Sequence edits in an antibody Fv against human complement decay-accelerating factor

The target was a Sushi domain of human complement decay-accelerating factor.

Target sequence: RSCEVPTRLNSASLKQPYITQNYFPVGTVVEYECRPGYRREPSLSPKLTCLQNLKWSTAVEFCKK

Starting Fv, numbered sequentially along each chain: VH: QITLKESGPTLVKPTQTLTLTCTFSGFSLDNIRIYGSWIRQPPGKALEWLASIRRSGKEDNNPSLKSRLTVTKDTSKNQVVLTMTNMDPVDTATYYCARQVFRKVQQLTIDIWGQGTLVTVSS VL: DIQMTQSPSSLSTSVGDRVTITCRASQDIFGDLAWYQQKPGKAPKLLIYAADNLQSGVASRFSGSGSGTDFTFTISSLQPEDVATYFCQQTFTDTPTFGQGTKLEIK

Predicted complex (target, then binder):
């Protein structure tokens, strides 16, 4: 059982190791990095987790100008 | 060999419902990195994206047509089906099915198009 | 909803000329743009993805550039077989949109 491809964020990009991954089992954690020109909001997580319902945890825009 | 083939009626009367089937060969729709999609093009005019459907069956629809569009899939037959209600002469277009794929840079692009089927809406 | 505006709407030029077509997005789409070629009577064909990546099997005279809102598609030396309509498409959202197209002809 696998989640779909990780959620696309507007101000952040999925890190390279996860971009080509074809299988995201429950419990998989993926990490994002801010796009050029954006900085991380320290209180917000740059990670998503594949949950039991095969949905990614709630994605927030953790990168601001 | 990878092929996408649209099938369904070529003539539909106003107010009727259009149902088109796309059959995919040479690869499987049971892949999280592949979406099936539908695009149309009125004669001599621009391309218009209609809808996409994921491995899970979740669809994304063109907001301007959302109330009229339904996309379903049958993974066992490797098929995607477009249903569009309340057809009007302005919906006359060539309808393409397509394969959208995720790239290494996490972009979703159409890498393979079907040859298209012209659907005419007329009395 | 992200609108894509192409310029020019049509273009007529000579074999061997450099062709430039532009595409402008109504908001920042970073590098999430594709270019397609559609020859008369045929289905479209992907030429460029991610703004500047050439699709496998596509001739090296085709290229793309840009980021943010302004994107450029270039044919370095126009060939007779390049007569077609060219479309950009933003791939940034789950509701991708096409530009209106640029019809390219040879004088």
């Amino acid at each position: 059982r696998s989640c779909e491809v990780p959620t696309r964020l507007n101000s952040a990009s999925l890190k390279q190791p996860y971009i080509t991954q074809n299988y995201f089992p429950v419990g998989t954690v993926v990490e994002y990095e801010c796009r050029p020109g954006y900085r991380r909001e320290p209180s917000l997580s740059p990670k998503l987790t594949c949950l039991q319902n095969l949905k990614w945890s709630t994605a927030v825009e953790f990168c601001k100008k | 060999q990878i092929t996408l083939k649209e099938s369904g009626p070529t003539l539909v009367k106003p107010t009727q419902t259009l149902t088109l089937t796309c059959t995919f060969s040479g690869f499987s729709l049971d892949n999280i990195r592949i979406y099936g999609s539908w695009i149309r093009q009125p004669p001599g005019k621009a391309l218009e994206w209609l809808a996409s459907i994921r491995r899970s069956g979740k669809e994304d629809n063109n907001p301007s047509l959302k109330s009229r569009l339904t996309v379903t899939k049958d993974t066992s037959k490797n098929q995607v089906v477009l249903t569009m209600t309340n057809m009007d002469p302005v919906d006359t277009a060539t309808y393409y099915c397509a394969r959208q794929v995720f790239r290494k840079v996490q972009q979703l692009t159409i890498d393979i198009w079907g040859q298209g089927t012209l659907v005419t809406v007329s009395s | 909803d992200i609108q894509m505006t192409q310029s020019p709407s049509s273009l007529s030029t000579s074999v061997g000329d450099r062709v430039t077509i532009t595409c402008r997005a109504s908001q920042d789409i970073f590098g999430d743009l594709a270019w397609y070629q559609q020859k008369p009577g045929k289905a479209p064909k992907l030429l460029i993805y991610a703004a500047d990546n050439l699709q496998s099997g596509v001739a090296s005279r085709f290229s793309g550039s840009g980021s943010g809102t302004d994107f450029t598609f270039t044919i370095s030396s126009l060939q007779p077989e390049d007569v077609a309509t060219y479309f950009c498409q933003q791939t940034f959202t789950d509701t991708p949109t096409f530009g209106q197209g640029t019809k390219l002809e040879i004088k």

All structures and changes in binding described here were predicted by computation, not measured.

The first design combined heavy Val101 to Glu with light Gln55 to Tyr, Thr91 to Asn and Phe92 to Tyr. Only the last two positions had met the target: light Thr91 grazed target Arg8, while light Phe92 made a backbone hydrogen bond to it and lay against target Asn10. This binder was predicted to bind more weakly than the starting Fv. Light Asn91 and Tyr92 added hydrogen bonds to target Arg8 and Asn10, but heavy Arg33 and Gln106 each lost one, and no single edit could be blamed.

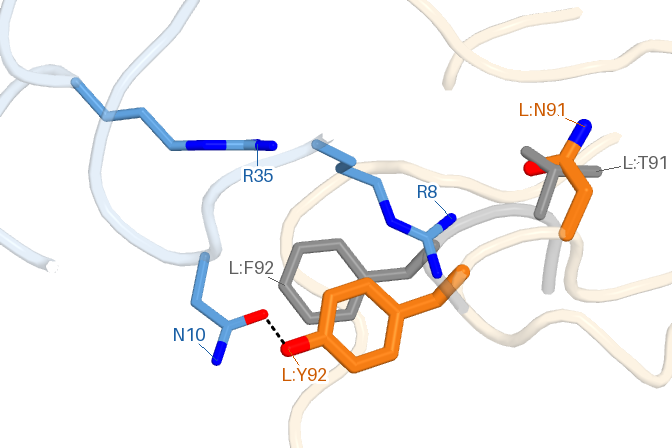
Light Phe92 to Tyr and Thr91 to Asn near target Arg8 and Asn10, with old side chains gray, new ones orange and target residues blue. Each close-up shows one of several predicted models, with close polar atoms joined by dashes; a bond that most other predictions lack is treated as absent in the text.

Heavy Gln107, at the edge of target Arg8, was changed to Glu, alongside light Phe92 to Leu and the noncontacting light Thr93 to Ser. The computed verdict for binding was no change. Light Leu92 kept the backbone bond to target Arg8 but left Asn10, suggesting that the aromatic ring was dispensable in this combination.

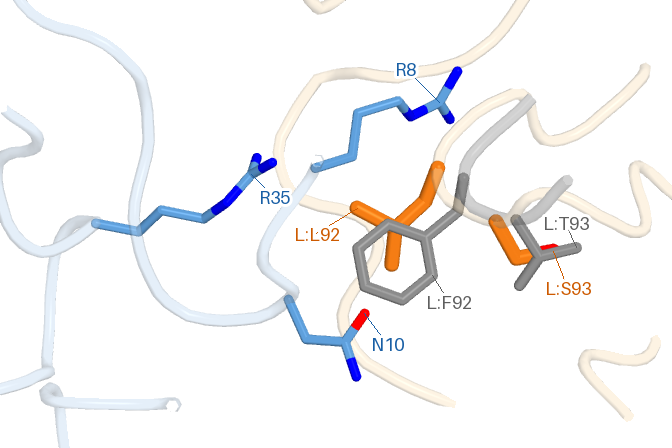
Light Phe92 to Leu and Thr93 to Ser near target Arg8 and Asn10.

When heavy Lys104, which rested on target Thr20, was changed to Phe, binding was predicted to stay about the same. The ring also reached target Ile19, but extra hydrophobic contact here apparently brought no net benefit.

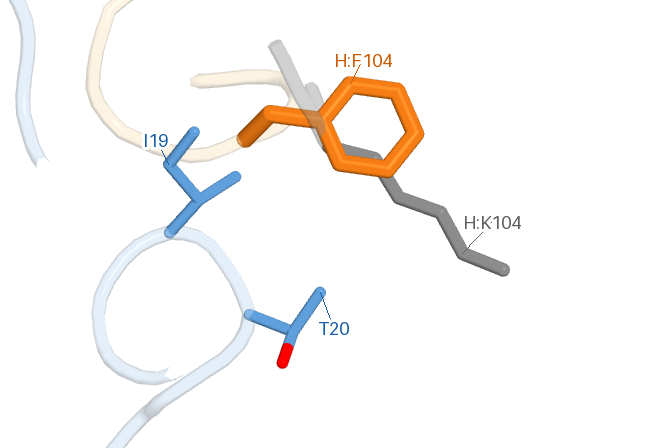
Heavy Lys104 to Phe near target Ile19 and Thr20.

Heavy Val105 to Gln and Gln106 to Asn were evaluated with light Thr95 to Arg, a position without steady contacts. Heavy Val105 had brushed target Ile19, while heavy Gln106 hydrogen-bonded to target Pro6 and Arg8 and touched Leu14. Predicted binding matched that of the current lead. The shorter heavy Asn106 kept both bonds, perhaps explaining the tolerance, and heavy Gln105 met target Arg35.

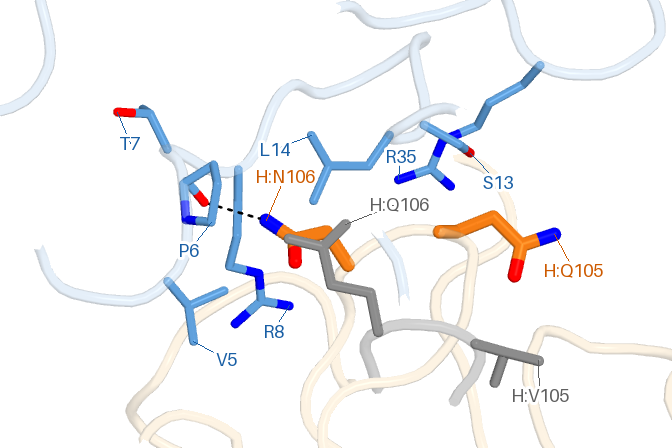
Heavy Gln106 to Asn and Val105 to Gln near target Pro6, Arg8, Leu14 and Arg35.

Heavy Val101, which had no steady target contact, was changed to Lys. The modelled result was essentially no change. The lysine also made no lasting contact, which probably made its charge unimportant.

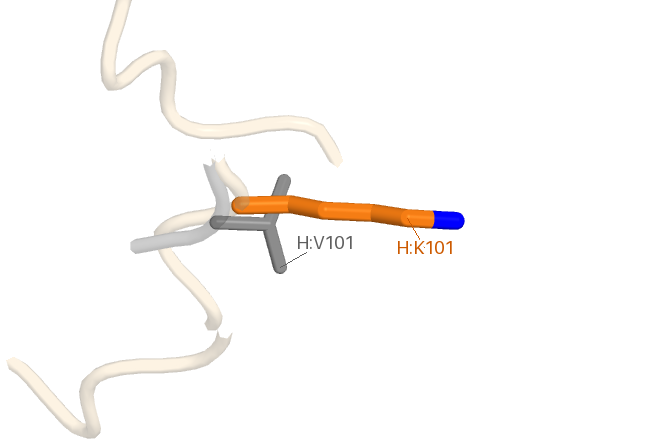
Heavy Val101 to Lys, with no target residue close enough to draw.

Light Phe30 lay against target Asn10, Arg35 and Tyr38. Changing it to Gln was predicted to weaken binding. The amide hydrogen-bonded to target Asn10 and Arg35 but gave up Tyr38, suggesting that polar bonds could not replace nonpolar packing on this patch.

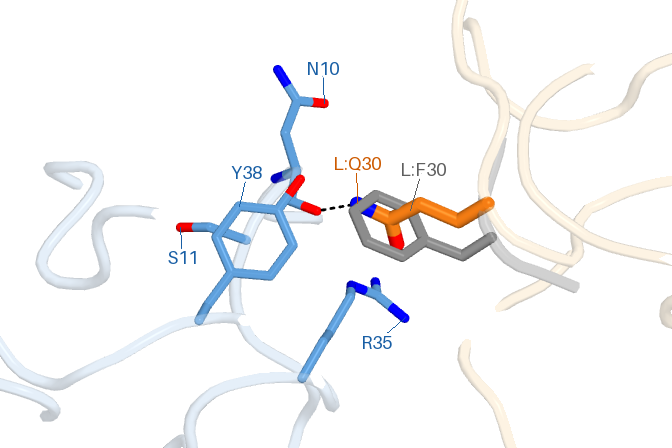
Light Phe30 to Gln near target Asn10, Arg35 and Tyr38.

Heavy Ser56 to Arg, Phe102 to Trp and Arg103 to Ile were evaluated together. The old residues had, respectively, hydrogen-bonded to target Glu4, covered Val5 and grazed Ile19. This binder was expected to bind more weakly than the current lead. Heavy Arg56 formed a salt bridge with target Glu4, heavy Trp102 extended to target Arg8, and heavy Ile103 made no steady contact. These changes did not clearly explain the loss.

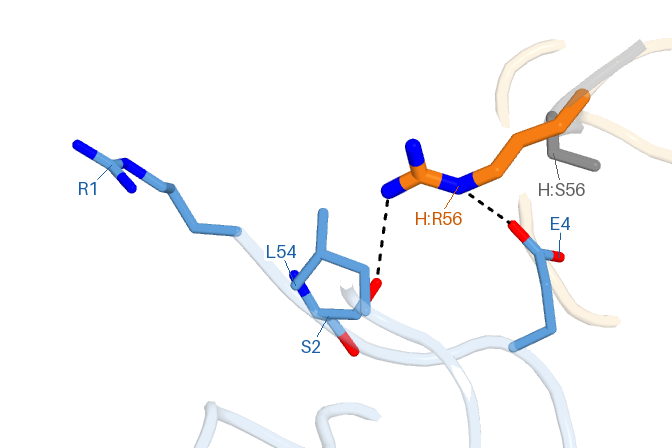
Heavy Ser56 to Arg near target Arg1, Ser2 and Glu4.

The next design changed heavy Arg55, which bonded to the backbone of target Ser2, to His, together with heavy Gln106 to Trp and light Phe30 to Leu and Thr91 to Gln. The predicted verdict was no change. Heavy Trp106 spread over target Thr7, Arg8, Ser13, Leu14 and Tyr32, whereas heavy His55 lost the backbone bond and light Leu30 retained only target Arg35. Gains and losses may have cancelled.

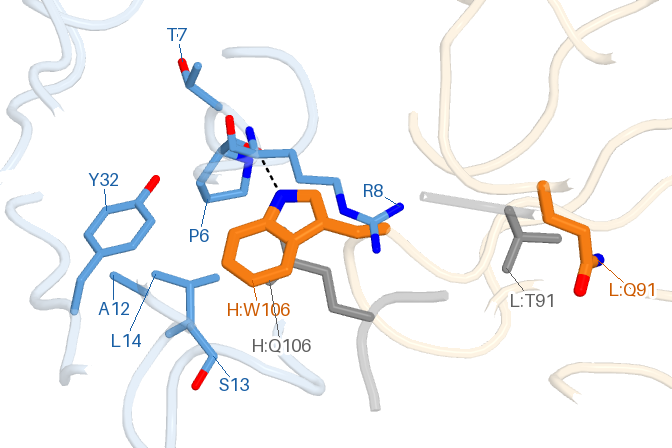
Heavy Gln106 to Trp and light Thr91 to Gln near target Thr7, Arg8, Leu14 and Tyr32.

Heavy Gln106, the partner of target Pro6, Arg8 and Leu14, was then changed to Trp alone. Binding was predicted to improve slightly, and this design became the current lead. The indole gave up the bond to target Pro6 but covered Thr7, Arg8 and Leu14, and that broader packing probably outweighed the loss.

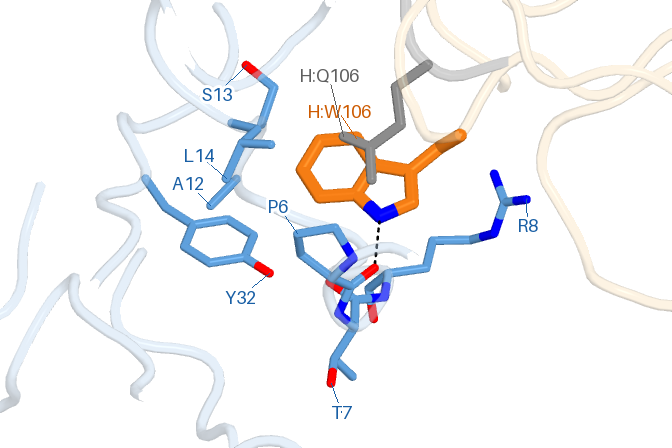
Heavy Gln106 to Trp near target Pro6, Thr7, Arg8 and Leu14.

Heavy Ser56, now resting against target Glu4, was changed to Arg on its own. This binder was predicted to bind more weakly than the current lead. Heavy Arg56 gained a salt bridge to target Glu4 while heavy Arg55 lost its own, suggesting that the adjacent arginines competed for one carboxylate.

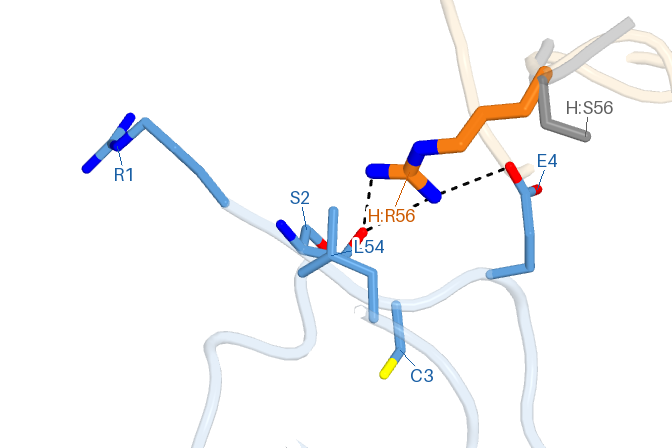
Heavy Ser56 to Arg near target Ser2, Cys3 and Glu4.

Heavy Gln100 to Glu, Lys104 to Asn and Val105 to Leu were combined with light Phe92 to Leu. Heavy Gln100 had no steady contact, heavy Lys104 touched target Ile19, and heavy Val105 sat against target Leu14 and Ile19, pairing backbones with the latter. The computed verdict was no change. Heavy Asn104 and Leu105 only skimmed the target, a loss perhaps offset by new packing from heavy Arg55, Phe102 and Trp106.

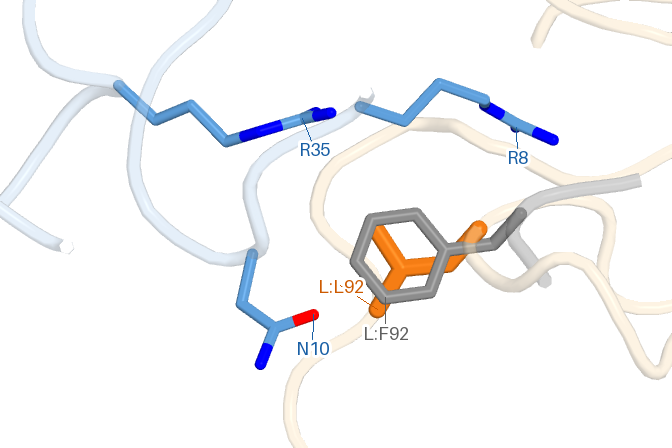
Light Phe92 to Leu near target Arg8 and Asn10.

Heavy Ile32, which contacted target Glu4, Asn22 and Phe24, was changed to Leu, again with heavy Lys104 to Asn, heavy Val105 to Leu and light Phe92 to Leu. Binding was expected to stay about the same. Heavy Leu32 kept those partners, and heavy Leu105 settled against target Val5, Leu14, Ile19 and Phe24. Heavy Trp106 left target Leu14, so the two neighbors may have competed for space.

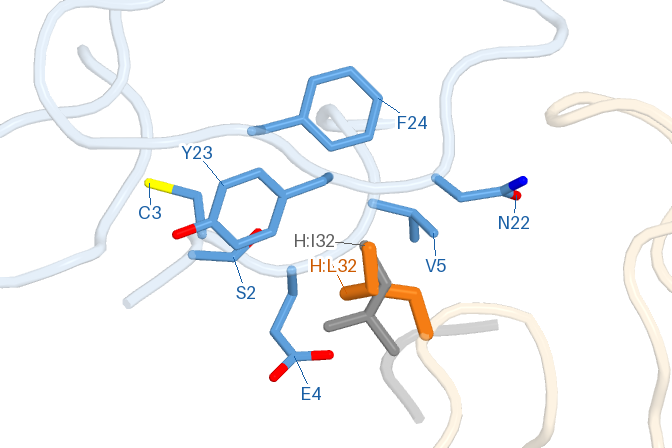
Heavy Ile32 to Leu near target Glu4, Asn22 and Phe24.

Heavy Val105 to Leu and light Phe92 to Leu were next evaluated with heavy Trp106 to Asn, removing the indole from target Thr7, Arg8 and Leu14. This binder was predicted to bind slightly more strongly, and all three edits were carried forward. Heavy Leu105 again occupied the hydrophobic patch of target Val5, Leu14, Ile19 and Phe24, while heavy Asn106 made only glancing contact. A small neighbor may have suited the leucine, although no edit was isolated.

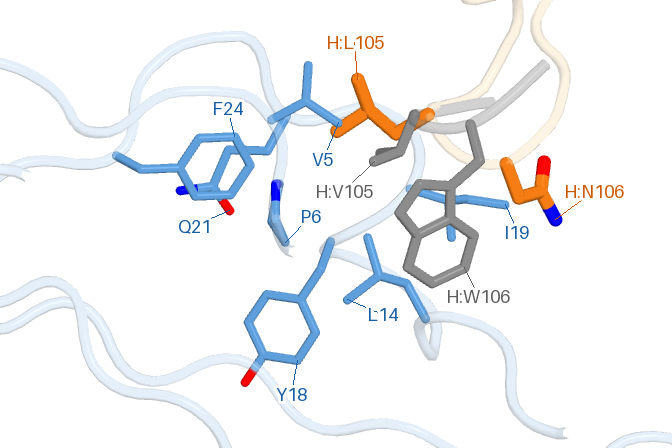
Heavy Val105 to Leu and Trp106 to Asn near target Val5, Leu14, Ile19 and Phe24.

Heavy Lys104, lying against target Ile19, was then changed to Asn alone. The predicted verdict was a large improvement, and this design became the current lead. Heavy Asn104 kept the same partner, but heavy Asn106 now packed against target Leu14 and hydrogen-bonded to its backbone. The benefit probably came through the shape of the loop and depended on context, since combinations carrying this edit alongside heavy Trp106 had shown no gain.

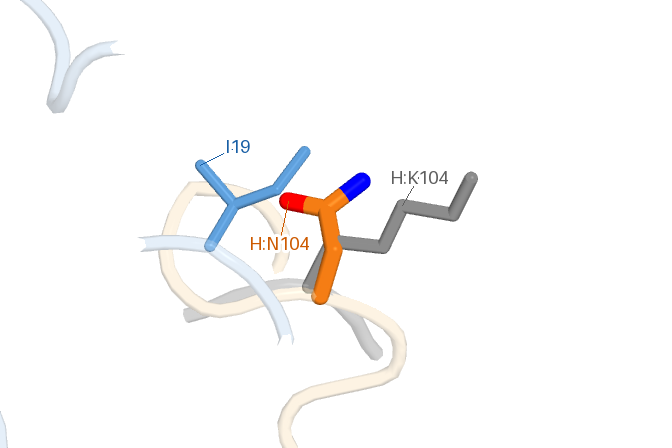
Heavy Lys104 to Asn near target Ile19.

Heavy Arg33 to Ile, Leu105 to Tyr, Asn106 to Trp and Gln107 to Glu were introduced together. The arginine had bonded to target Thr20 and Asn22, the leucine filled the hydrophobic patch, the asparagine held target Leu14, and the glutamine had no steady partner. Binding was predicted to weaken greatly. Heavy Ile33 lost both hydrogen bonds, and heavy Tyr105 touched only target Ile19, without the backbone pairing, as heavy Trp106 took over the patch. The added bulk seemed to have rearranged the loop.

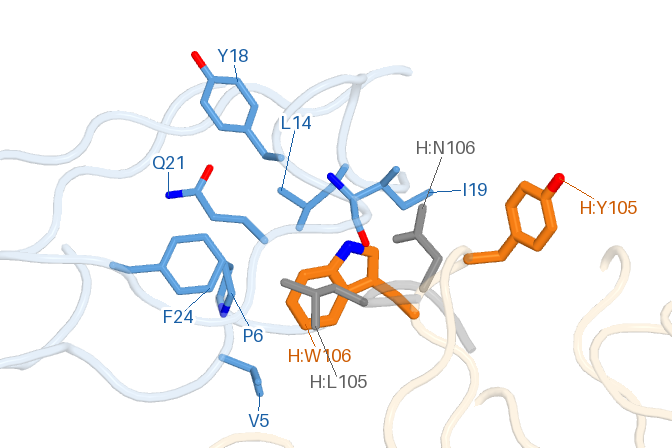
Heavy Asn106 to Trp and Leu105 to Tyr near target Val5, Leu14, Ile19 and Phe24.

Heavy Leu108, which leaned on target Arg8, was changed to Gln. This binder was predicted to bind about as strongly as the current lead. The contact loosened and light Asp94 lost its salt bridge to target Arg8, but new contacts from heavy Arg33 may have compensated.

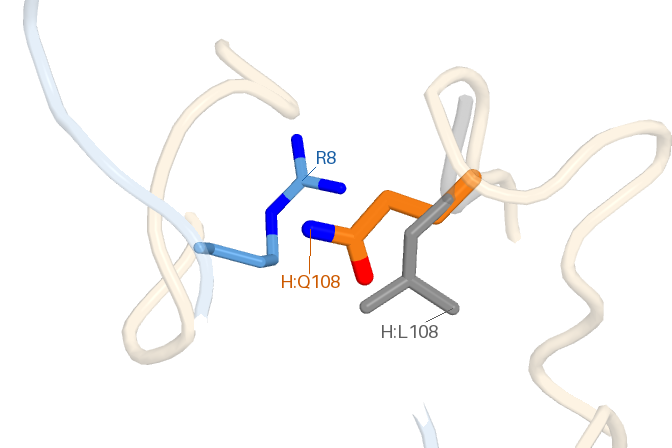
Heavy Leu108 to Gln near target Arg8.

Heavy Ile32, then touching target Glu4, Val5, Asn22 and Phe24, was changed to Leu, with three edits at noncontacting positions: heavy Val101 to Phe, heavy Thr109 to Val and light Asp52 to Thr. The computed verdict was a slight improvement, and all four were kept. Heavy Leu32 lost target Asn22 and the others gained no partners, so the contacts did not explain the gain.

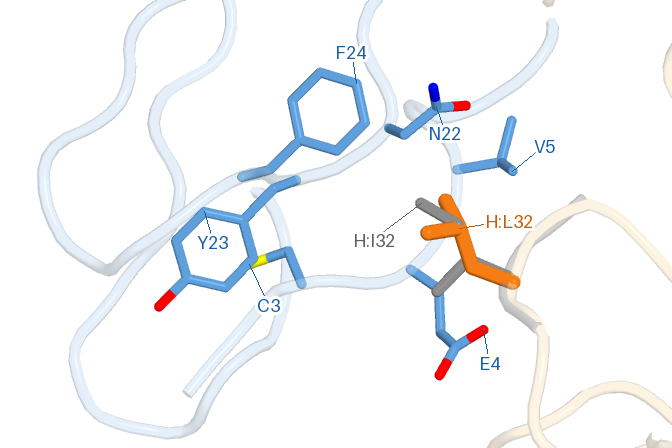
Heavy Ile32 to Leu near target Glu4, Val5, Asn22 and Phe24.

Heavy Asn106 lay against target Ser13 and Leu14 and bonded to the latter's backbone. Returning it to Gln was predicted to weaken binding greatly. The glutamine made the same contacts, leaving the loss unexplained. Its extra methylene may have strained this version of the loop, since the two amides had seemed interchangeable in an earlier combination.

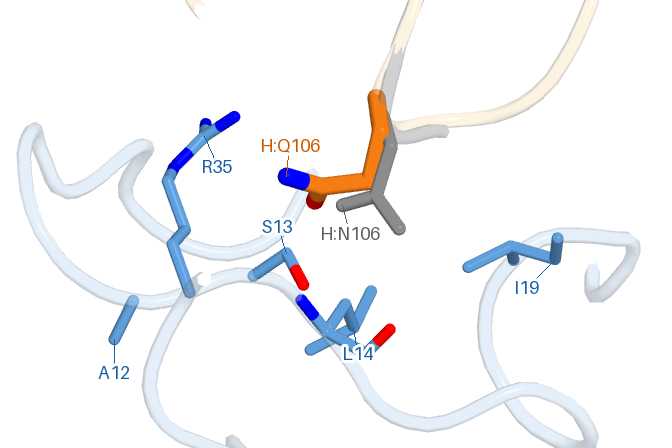
Heavy Asn106 to Gln near target Ser13 and Leu14.

Heavy Leu32 to Val, Leu105 to Phe and Asn106 to Tyr, all on or beside the hydrophobic patch, were evaluated with the noncontacting light Thr95 to Pro. This binder was predicted to bind far more weakly than the current lead. Heavy Phe105 still covered the patch but lost the backbone pairing with target Ile19, and heavy Tyr106 lost target Leu14. The rings may have displaced the loop, although heavy Arg55 also lost its salt bridge to target Glu4.

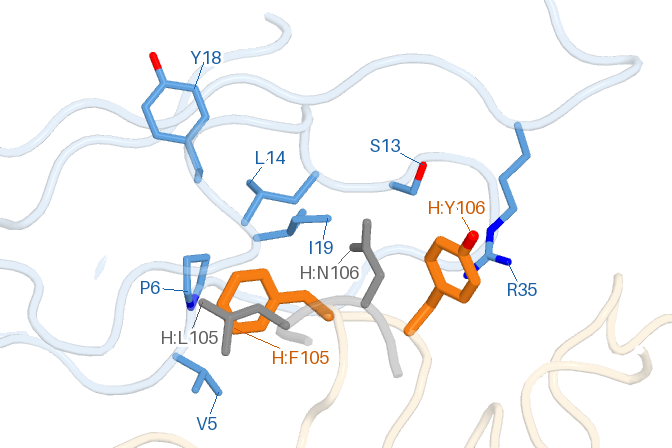
Heavy Leu105 to Phe and Asn106 to Tyr near target Ser13, Leu14, Ile19 and Arg35.

The best design overall carried heavy Ile32 to Leu, Val101 to Phe, Lys104 to Asn, Val105 to Leu, Gln106 to Asn and Thr109 to Val, with light Asp52 to Thr and Phe92 to Leu. It was predicted to bind far better than the starting Fv, through a confidently modelled interface.

Final sequence: VH: QITLKESGPTLVKPTQTLTLTCTFSGFSLDNLRIYGSWIRQPPGKALEWLASIRRSGKEDNNPSLKSRLTVTKDTSKNQVVLTMTNMDPVDTATYYCARQFFRNLNQLVIDIWGQGTLVTVSS VL: DIQMTQSPSSLSTSVGDRVTITCRASQDIFGDLAWYQQKPGKAPKLLIYAATNLQSGVASRFSGSGSGTDFTFTISSLQPEDVATYFCQQTLTDTPTFGQGTKLEIK

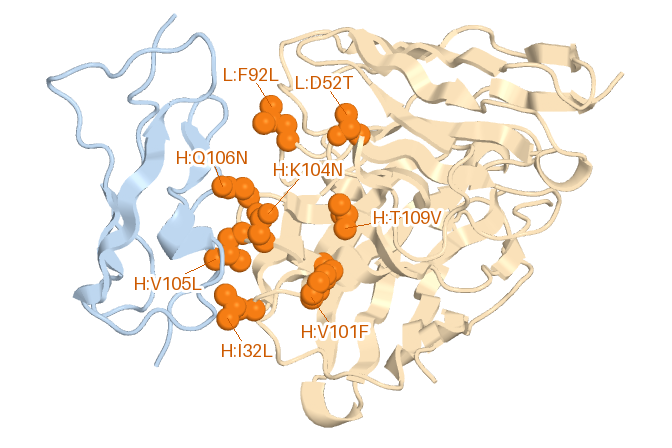
The final complex, with the target pale blue, the binder pale orange and side chains that differ from the start as orange spheres.

The predictions favored a heavy CDR3 loop with Leu105 on the patch formed by target Val5, Leu14, Ile19 and Phe24, flanked by the short amides of heavy Asn104 and Asn106, and hydrogen-bonded to the target backbone at Ile19 and Leu14. Around it, nonpolar heavy Leu32 and Phe102 covered target Val5, heavy Arg33 bonded to target Thr20 and Asn22, and heavy Arg55 paired with target Glu4 beside a small heavy Ser56. Light Phe30 supplied packing against target Arg35 and Tyr38, acidic light Asp32 and Asp94 met target Arg35 and Arg8, and the backbones of light Thr91 and Leu92 also held target Arg8. The predictions disfavored Arg at heavy 56, Gln at light 30 and, once the loop carried Asn-Leu-Asn, Gln at heavy 106 or combinations placing aromatic rings at both heavy 105 and 106.